Scientist: Our target is the chromosomal replication initiator DnaA C-terminal domain-containing protein from Bacteroidota.

Target sequence: MNNGKADYNDLQRCLDKVVGKLGLQKTIRLLDSFIDNAAITLPENSRFRLLTEYVISCAIKVFDLKAEEFFTSRKLEYREARMVCYSLIKKYTDSTYPKIAELFGQNERRVLYFTVKVQDRLSLPEYYREFIIRHDAVERKVIEFIGKLN

Starting binder: MSDVEKFAERAKKLSLEELKHNVDVFLEFLKELAESGNPHGKEIAKEAREFLKVALKLIEEKEKEQ

Here is the predicted structure of the unmutated complex.
């Protein structure tokens, strides 16, 4: 069983404990020693990556999905979560449809189609109430996060 | 120039409070990735640690200047 959550939970717990016990200065020295071998240079568009992965993470939680299936499942909830992601990433980043499609392993014309489909659904609340509730929940989290980015 | 170097250059111009805010934002981001199980999370977490390392080092330097 491959569990990406364990890696993040371990990091989160480690940072919390170390800062609490050692203070900020000693935590920095410890992180310097530990991180140097794990460091990977991020792509030039750091804002795109930060926002994109935050949107995906929020969608997985709001739609209550099995994270390991997020990019591959053809089930309705997964497809709806992905189209919400396409729409919000397009709205809040300067990305192009090909760039979004590459991230999701998807055809760019389908990403465009689903972005339009999200807008169509938002205009029909009588028919898409639950979808809109979930879309809006993800969007609120994204807007709140953007407000913290300066 | 790498993204980490670009961040470092911009972060040097930030106040101590702005840097602490950036650290809080990075930690919130990492928490969300961990809680969601985001499949890209391992790769992104490794990359985010470089940004966090830079920000924490600059915070230490700026606190010494006070």
């Amino acid at each position: 069983m491959n569990n990406g959550k364990a890696d993040y939970n371990d990091l989160q717990r480690c940072l919390d404990k170390v800062v609490g016990k050692l203070g900020l200065q000693k935590t920095i020295r410890l992180l310097d020693s530990f991180i140097d071998n794990a460091a990977i240079t991020l792509p030039e568009n750091s804002r795109f990556r930060l926002l994109t992965e935050y949107v995906i993470s929020c969608a997985i939680k709001v739609f209550d999905l099995k994270a390991e299936e997020f990019f591959t499942s053809r089930k309705l909830e997964y497809r709806e979560a992905r189209m919400v992601c396409y729409s919000l990433i397009k709205k809040y980043t300067d990305s192009t449809y090909p760039k979004i499609a590459e991230l999701f392993g998807q055809n760019e014309r389908r990403v465009l189609y689903f972005t339009v489909k999200v807008q169509d659904r938002l205009s029909l609340p009588e028919y898409y109430r639950e979808f809109i509730i979930r879309h809006d929940a993800v969007e609120r989290k994204v807007i709140e996060f953007i407000g913290k980015l300066n | 120039m790498s993204d980490v170097e670009k961040f470092a250059e911009r972060a040097k111009k930030l106040s101590l409070e702005e840097l602490k805010h950036n650290v809080d934002v990075f930690l919130e981001f990492l928490k969300e990735l961990a809680e969601s199980g985001n499949p890209h999370g391992k790769e992104i977490a490794k990359e985010a640690r470089e940004f966090l390392k830079v920000a924490l080092k600059l915070i230490e330097e700026k606190e010494k200047e006070q």

How does the binder sit?

Colleague: All structures and binding effects here are inferred by computation, not observed. The binder's second helix lays Val25 and Phe29 against a patch formed by target Leu50, Tyr54, Phe145 and Lys148. Asn38, in the following loop, and His40, in the third helix, hydrogen-bond to target Glu53.

Scientist: The first mutant has arginine in place of Lys46, a third-helix residue with no steady target contact. What happens?

Colleague: It is expected to bind about as well as the start, which remains the current lead. The pose shifts, but arginine finds no lasting partner either.

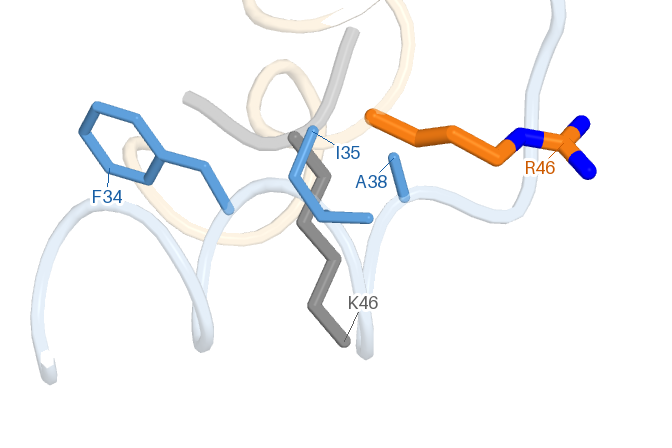
Position 46 near target Phe34, Ile35 and Ala38, with the old binder overlaid on the new pose: lysine gray, arginine orange, target blue. Here and below, any dashes link polar atoms that lie close in one sampled model; the text goes by what most predictions agree on, which may be fewer bonds.

Scientist: What about leucine in place of Glu32, valine in place of Leu33 and alanine in place of Ser36, all in the second helix?

Colleague: Glu32 touches target Tyr54 and Cys58 and pairs with Lys61, Leu33 touches target Glu53, and Ser36 hydrogen-bonds to target Ser57. This mutant is expected to be a stronger binder and becomes the current lead. In a shifted pose, Leu32 rests on target Tyr54, Ser57 and Lys61, Val33 grazes Ser57, and Ala36 sits against Ser57, Ile60 and Lys61. Nonpolar packing may outweigh the lost polar bonds, but no single replacement can take the credit.

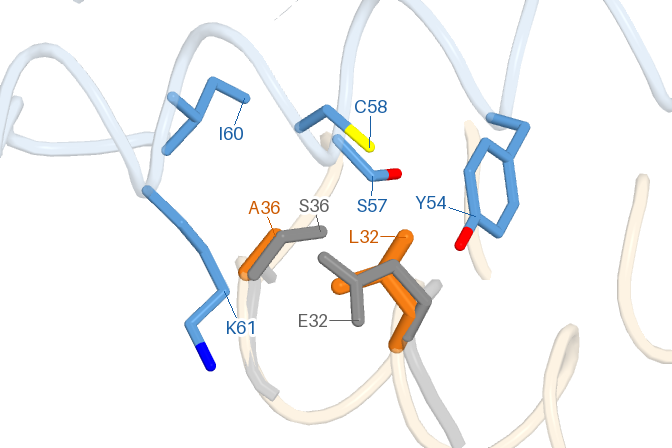
Leucine for Glu32 and alanine for Ser36, with target Tyr54, Ser57, Cys58, Ile60 and Lys61.

Scientist: And methionine in place of that Ala36, against target Ser57, Ile60 and Lys61?

Colleague: A much weaker binder is expected, with no reliable placement. The helix probably lies too close to the target to accommodate a long side chain.

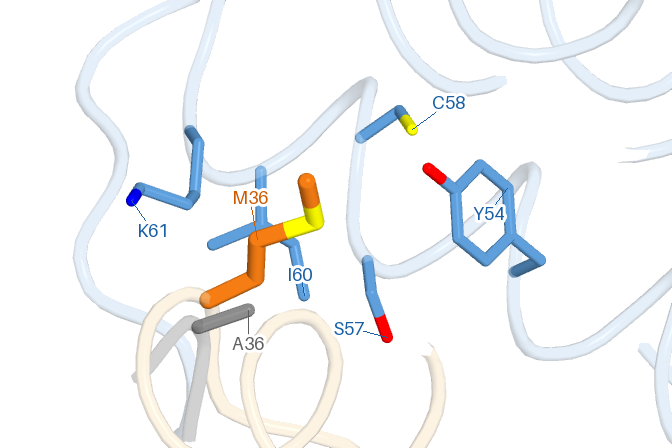
Methionine for Ala36, overlaid near target Ser57, Ile60 and Lys61.

Scientist: Next come glutamine in place of Arg10, leucine in place of Glu28 and valine in place of Phe29.

Colleague: In the current lead, Arg10 bonds from the first helix to the backbone of target Thr41 and Leu42. Glu28 pairs with target Lys148, and Phe29 covers target Leu50, Glu53, Tyr54 and Phe145. The mutant is expected to bind far more weakly, and its position is uncertain. Losing the broad aromatic ring is a plausible cause, though polar links go too.

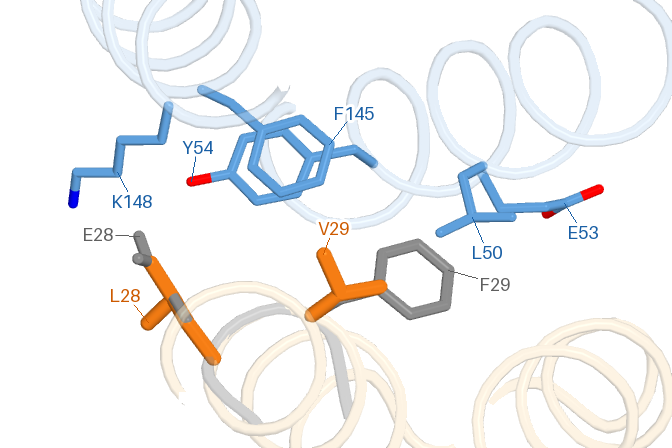
Valine for Phe29 and leucine for Glu28, overlaid near target Leu50, Tyr54, Phe145 and Lys148.

Scientist: How about serine in place of Asp3, tyrosine in place of His21 and histidine in place of Glu47?

Colleague: These span all three helices. Asp3 hydrogen-bonds to target Ser46, His21 bonds to the backbone of target Lys148, and Glu47 pairs with target Arg49. Expect a much weaker binder, without a dependable pose. Removing two acids near target Ser46 and Arg49 could matter, but the effects are entangled.

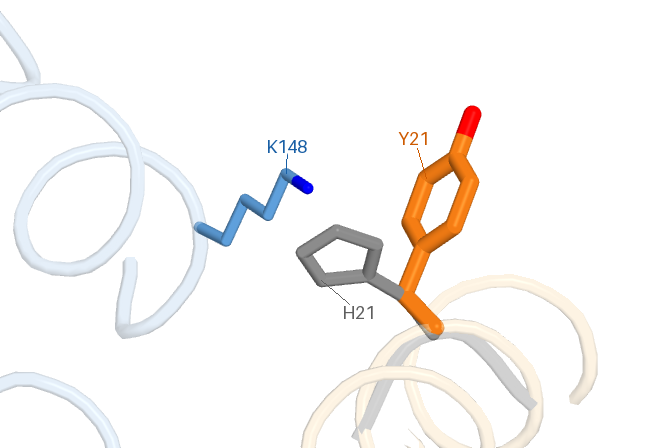
Tyrosine for His21, overlaid beside target Lys148.

Scientist: Suppose we put tyrosine in place of Asn38, the loop residue that hydrogen-bonds to target Glu53 and Ser57.

Colleague: That is expected to be a far weaker binder, and no convincing arrangement emerges. A small amide can make several bonds at close range, which a bulky ring probably cannot reproduce.

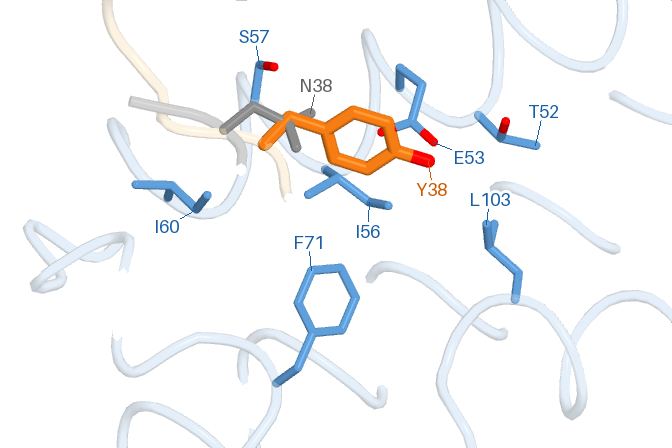
Tyrosine for Asn38, overlaid near target Glu53, Ile56, Ser57 and Ile60.

Scientist: And tyrosine in place of Phe7, which leans on target Leu42 from the first helix?

Colleague: This is expected to be a much stronger binder, and it becomes the current lead. Tyr7 still rests on target Leu42, but the pose moves. Binder Glu28 gains a hydrogen bond to target Tyr54, Pro39 meets target Ala67, and Ile44 meets target Arg49. Meanwhile, binder Glu43 loses its salt bridge to that arginine, and Glu28 its packing against target Lys148. The hydroxyl has no evident target partner, so the benefit may come through repositioning.

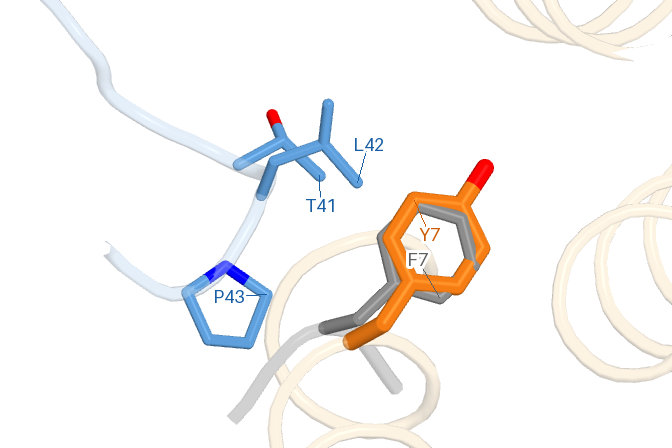
Tyrosine for Phe7, with target Thr41, Leu42 and Pro43.

Scientist: What does glutamine in place of His21 do, given that histidine's backbone bond and packing with target Lys148?

Colleague: Expected binding hardly changes, so the current lead stands. Glutamine only brushes the lysine, suggesting that the bond is dispensable.

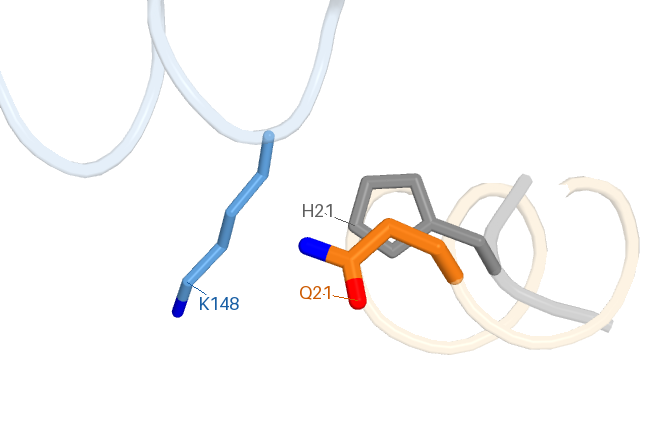
Glutamine for His21, beside target Lys148.

Scientist: Consider lysine in place of Leu32, which lies on target Tyr54, Ser57 and Lys61.

Colleague: It is expected to be a far weaker binder, with no trustworthy pose. A positive charge beside target Lys61 would probably be repelled.

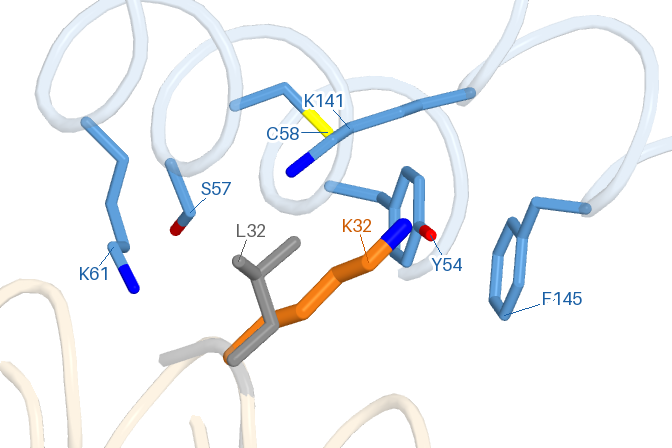
Lysine for Leu32, overlaid near target Tyr54, Lys61 and Lys141.

Scientist: And asparagine in place of the same Leu32?

Colleague: That is expected to be a comparable binder, and leucine stays. Asparagine keeps contact with target Tyr54 and hydrogen-bonds to Lys61. Polarity itself therefore seems acceptable, which supports charge or length as lysine's problem.

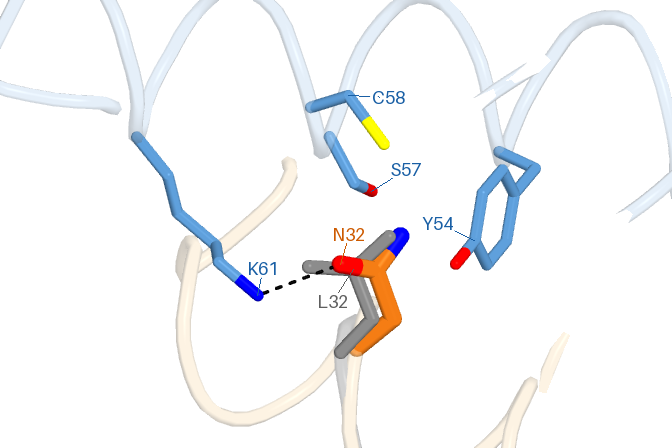
Asparagine for Leu32, with target Tyr54, Ser57, Cys58 and Lys61.

Scientist: Now take proline in place of Leu32, leucine in place of Phe51 and arginine in place of Lys57.

Colleague: Besides Leu32's contacts, this involves two third-helix residues: Phe51 touches target Leu42 and Ser46, while Lys57 has no steady partner. The mutant is expected to be a much weaker binder and cannot be placed with confidence. Proline lacks the backbone hydrogen a helix needs and may distort the second helix, although losing Phe51's ring could contribute.

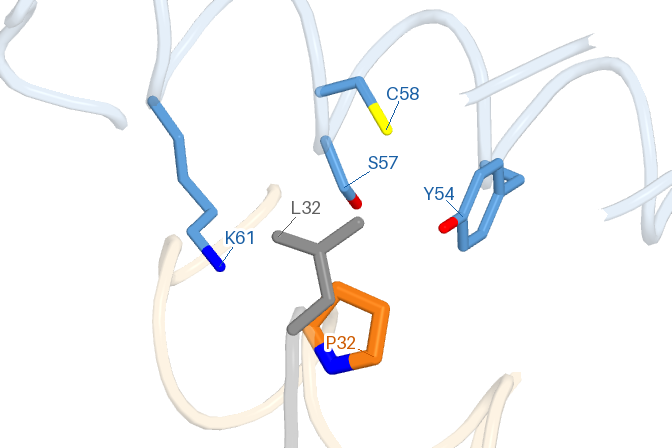
Proline for Leu32, with target Tyr54, Ser57, Cys58 and Lys61.

Scientist: What about tyrosine in place of His21 alone, next to target Lys148?

Colleague: Binding is expected to be similar, and histidine is retained. Tyrosine lies against the lysine without the backbone bond, and binder Glu28 regains its packing there. This casts suspicion on the Asp3 and Glu47 replacements in the earlier triple mutant, though that design lacked Tyr7.

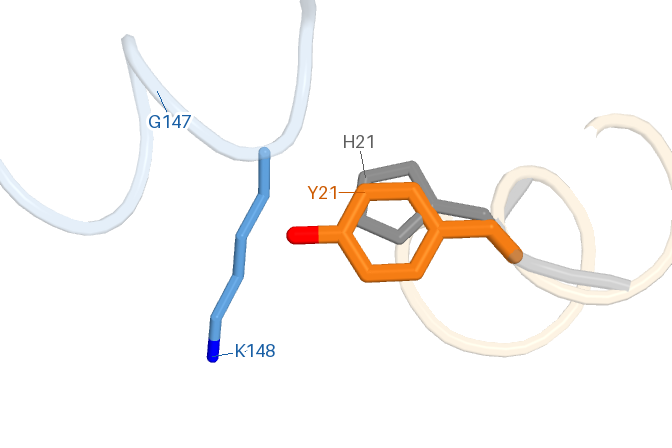
Tyrosine for His21, with target Gly147 and Lys148.

Scientist: Then there is isoleucine in place of Phe26, arginine in place of Ala36 and alanine in place of Glu47.

Colleague: Phe26 contacts target Leu42 and Leu50 from the second helix, Ala36 nestles by target Ser57, Ile60 and Lys61, and Glu47 now hydrogen-bonds to target Ser46. A far weaker binder is expected, with no clear pose. Arginine brings bulk and positive charge toward target Lys61, but the lost ring and hydrogen bond are also suspects.

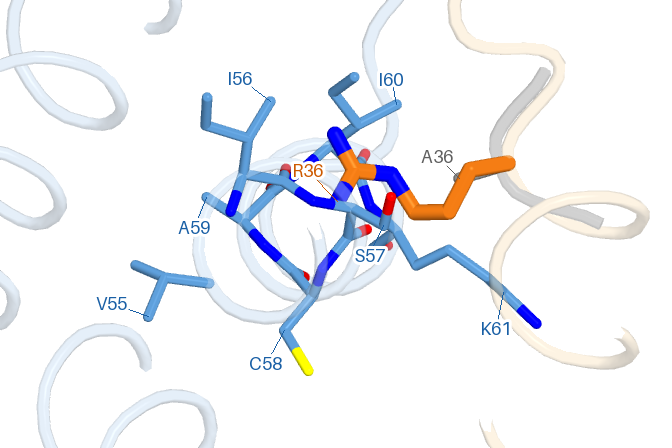
Arginine for Ala36, overlaid near target Ser57, Ile60 and Lys61.

Scientist: How does a mutant fare with tryptophan in place of Arg10, tyrosine in place of Ala36 and alanine in place of His40?

Colleague: Arg10 rests on target Thr41, Ala36 occupies its usual site, and His40 touches target Glu53, Phe71 and Leu103. This is expected to be a much weaker binder. Trp10 reaches target Ile40 and Thr41, and Tyr36 keeps alanine's neighbors, but Ala40 loses steady contact. Despite some new packing elsewhere, binder Glu35 lets go of target Lys61, and Pro39 of target Ala67. Crowding at 36 and a gap at 40 could both be responsible.

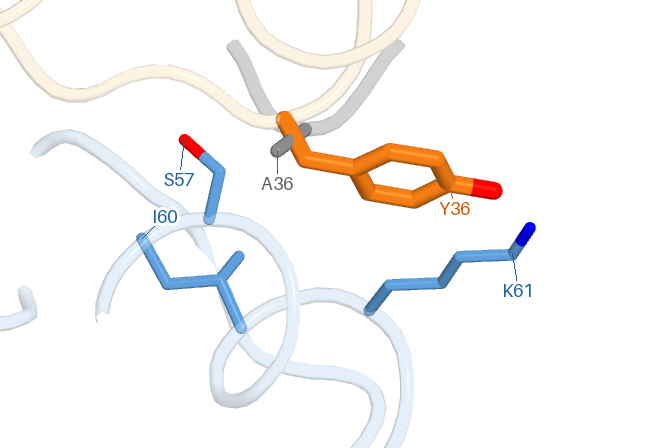
Tyrosine for Ala36, with target Ser57, Ile60 and Lys61.

Scientist: And asparagine in place of Glu35, the second-helix residue that forms a salt bridge with target Lys61?

Colleague: It is expected to be an equivalent binder, so glutamate stays. Asparagine scarcely reaches the lysine. The bridge may add little because water competes for both charges.

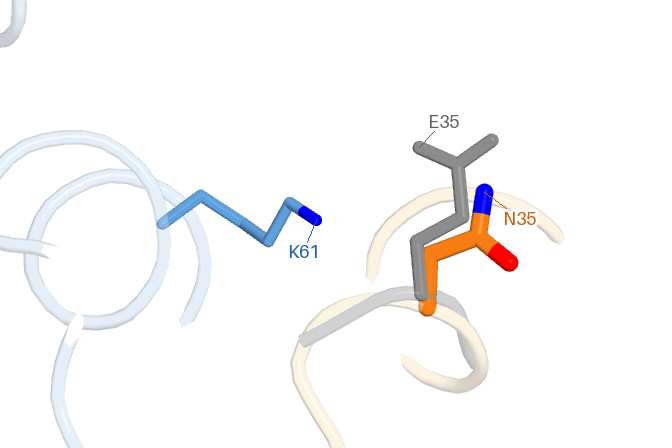
Asparagine for Glu35, beside target Lys61.

Scientist: What about alanine in place of Gly41, which just skims target Glu53 from the third helix?

Colleague: This is expected to be a stronger binder and takes over as the current lead. The methyl group settles against target Glu53, and neighboring His40 gains a hydrogen bond to the backbone of target Leu103. Alanine probably fills a small gap, and it favors a helix more than glycine does.

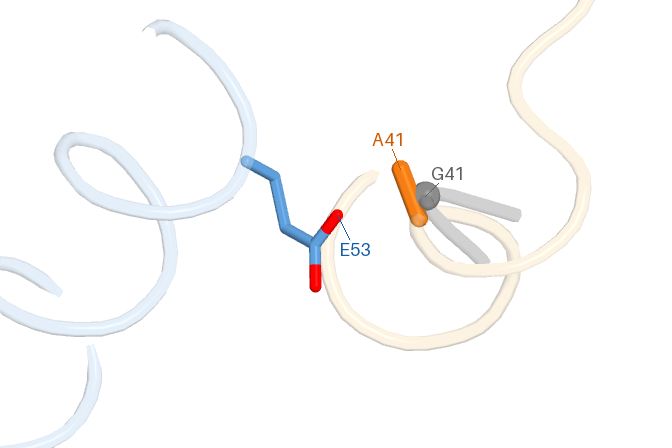
Alanine for Gly41, with target Glu53.

Scientist: And alanine in place of Pro39, which touches target Ala67 at the start of that helix?

Colleague: Little change in binding is expected, and proline is kept. Both that contact and binder Glu35's salt bridge disappear, so neither looks essential.

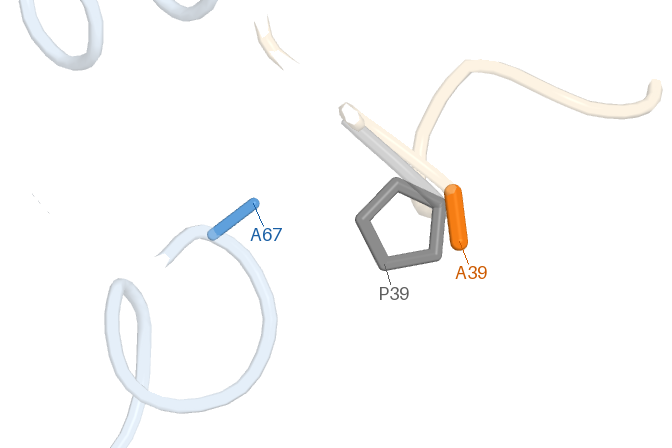
Alanine for Pro39, with target Ala67.

Scientist: Take leucine in place of Phe29, aspartate in place of Ala36 and valine in place of Pro39.

Colleague: Phe29 spans target Leu50, Glu53, Tyr54 and Phe145, Ala36 adjoins target Ile60, and Pro39 meets target Ala67. The mutant is expected to bind much more weakly, with its placement unresolved. Since position 39 accepts alanine, I suspect the lost ring or a charge forced into the tight site at 36, though neither is isolated.

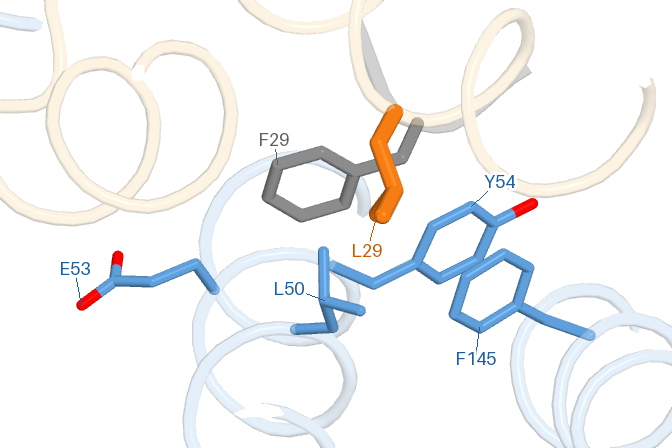
Leucine for Phe29, overlaid near target Leu50, Glu53, Tyr54 and Phe145.

Scientist: What of serine in place of Asn22, a second-helix residue in faint contact with target Ile40 and Thr41?

Colleague: Expected binding is essentially unchanged, and asparagine stays. Serine makes no steady contact, but there is apparently little to lose.

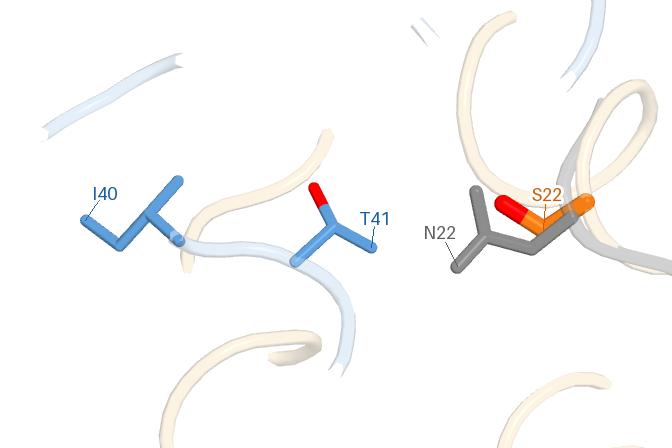
Serine for Asn22, with target Ile40 and Thr41.

Scientist: Which design comes out best overall?

Colleague: The one carrying Tyr7, Leu32, Val33, Ala36 and Ala41. It is expected to be a far stronger binder than the start, and its interface is predicted with confidence.

Final sequence: MSDVEKYAERAKKLSLEELKHNVDVFLEFLKLVAEAGNPHAKEIAKEAREFLKVALKLIEEKEKEQ

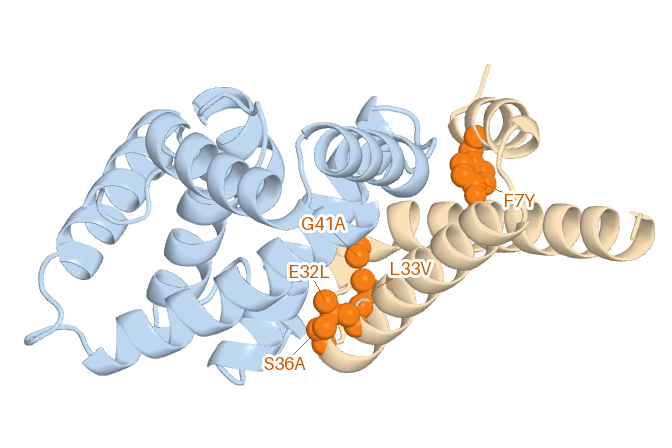
The final complex, with the target pale blue, the binder pale orange and the changed side chains as orange spheres.

Scientist: So what does this target want from a binder?

Colleague: The predictions favor tyrosine at binder position 7 against target Leu42, alanine at 41 against target Glu53, and a compact Asn38 bonding to target Glu53 and Ser57. They favor a small residue at 36, and leucine or asparagine at 32 beside target Tyr54 and Lys61. Phe29 on the hydrophobic patch, Phe26 and Phe51 on target Leu42, His40 by target Leu103, and Asp3 and Glu47 at target Ser46 all look worth keeping, though they change only in combinations. Positions 21, 22, 35, 39 and 46 appear more forgiving. The predictions argue against bulk at 36 or 38, positive charge at 32 and, less certainly, proline within the second helix.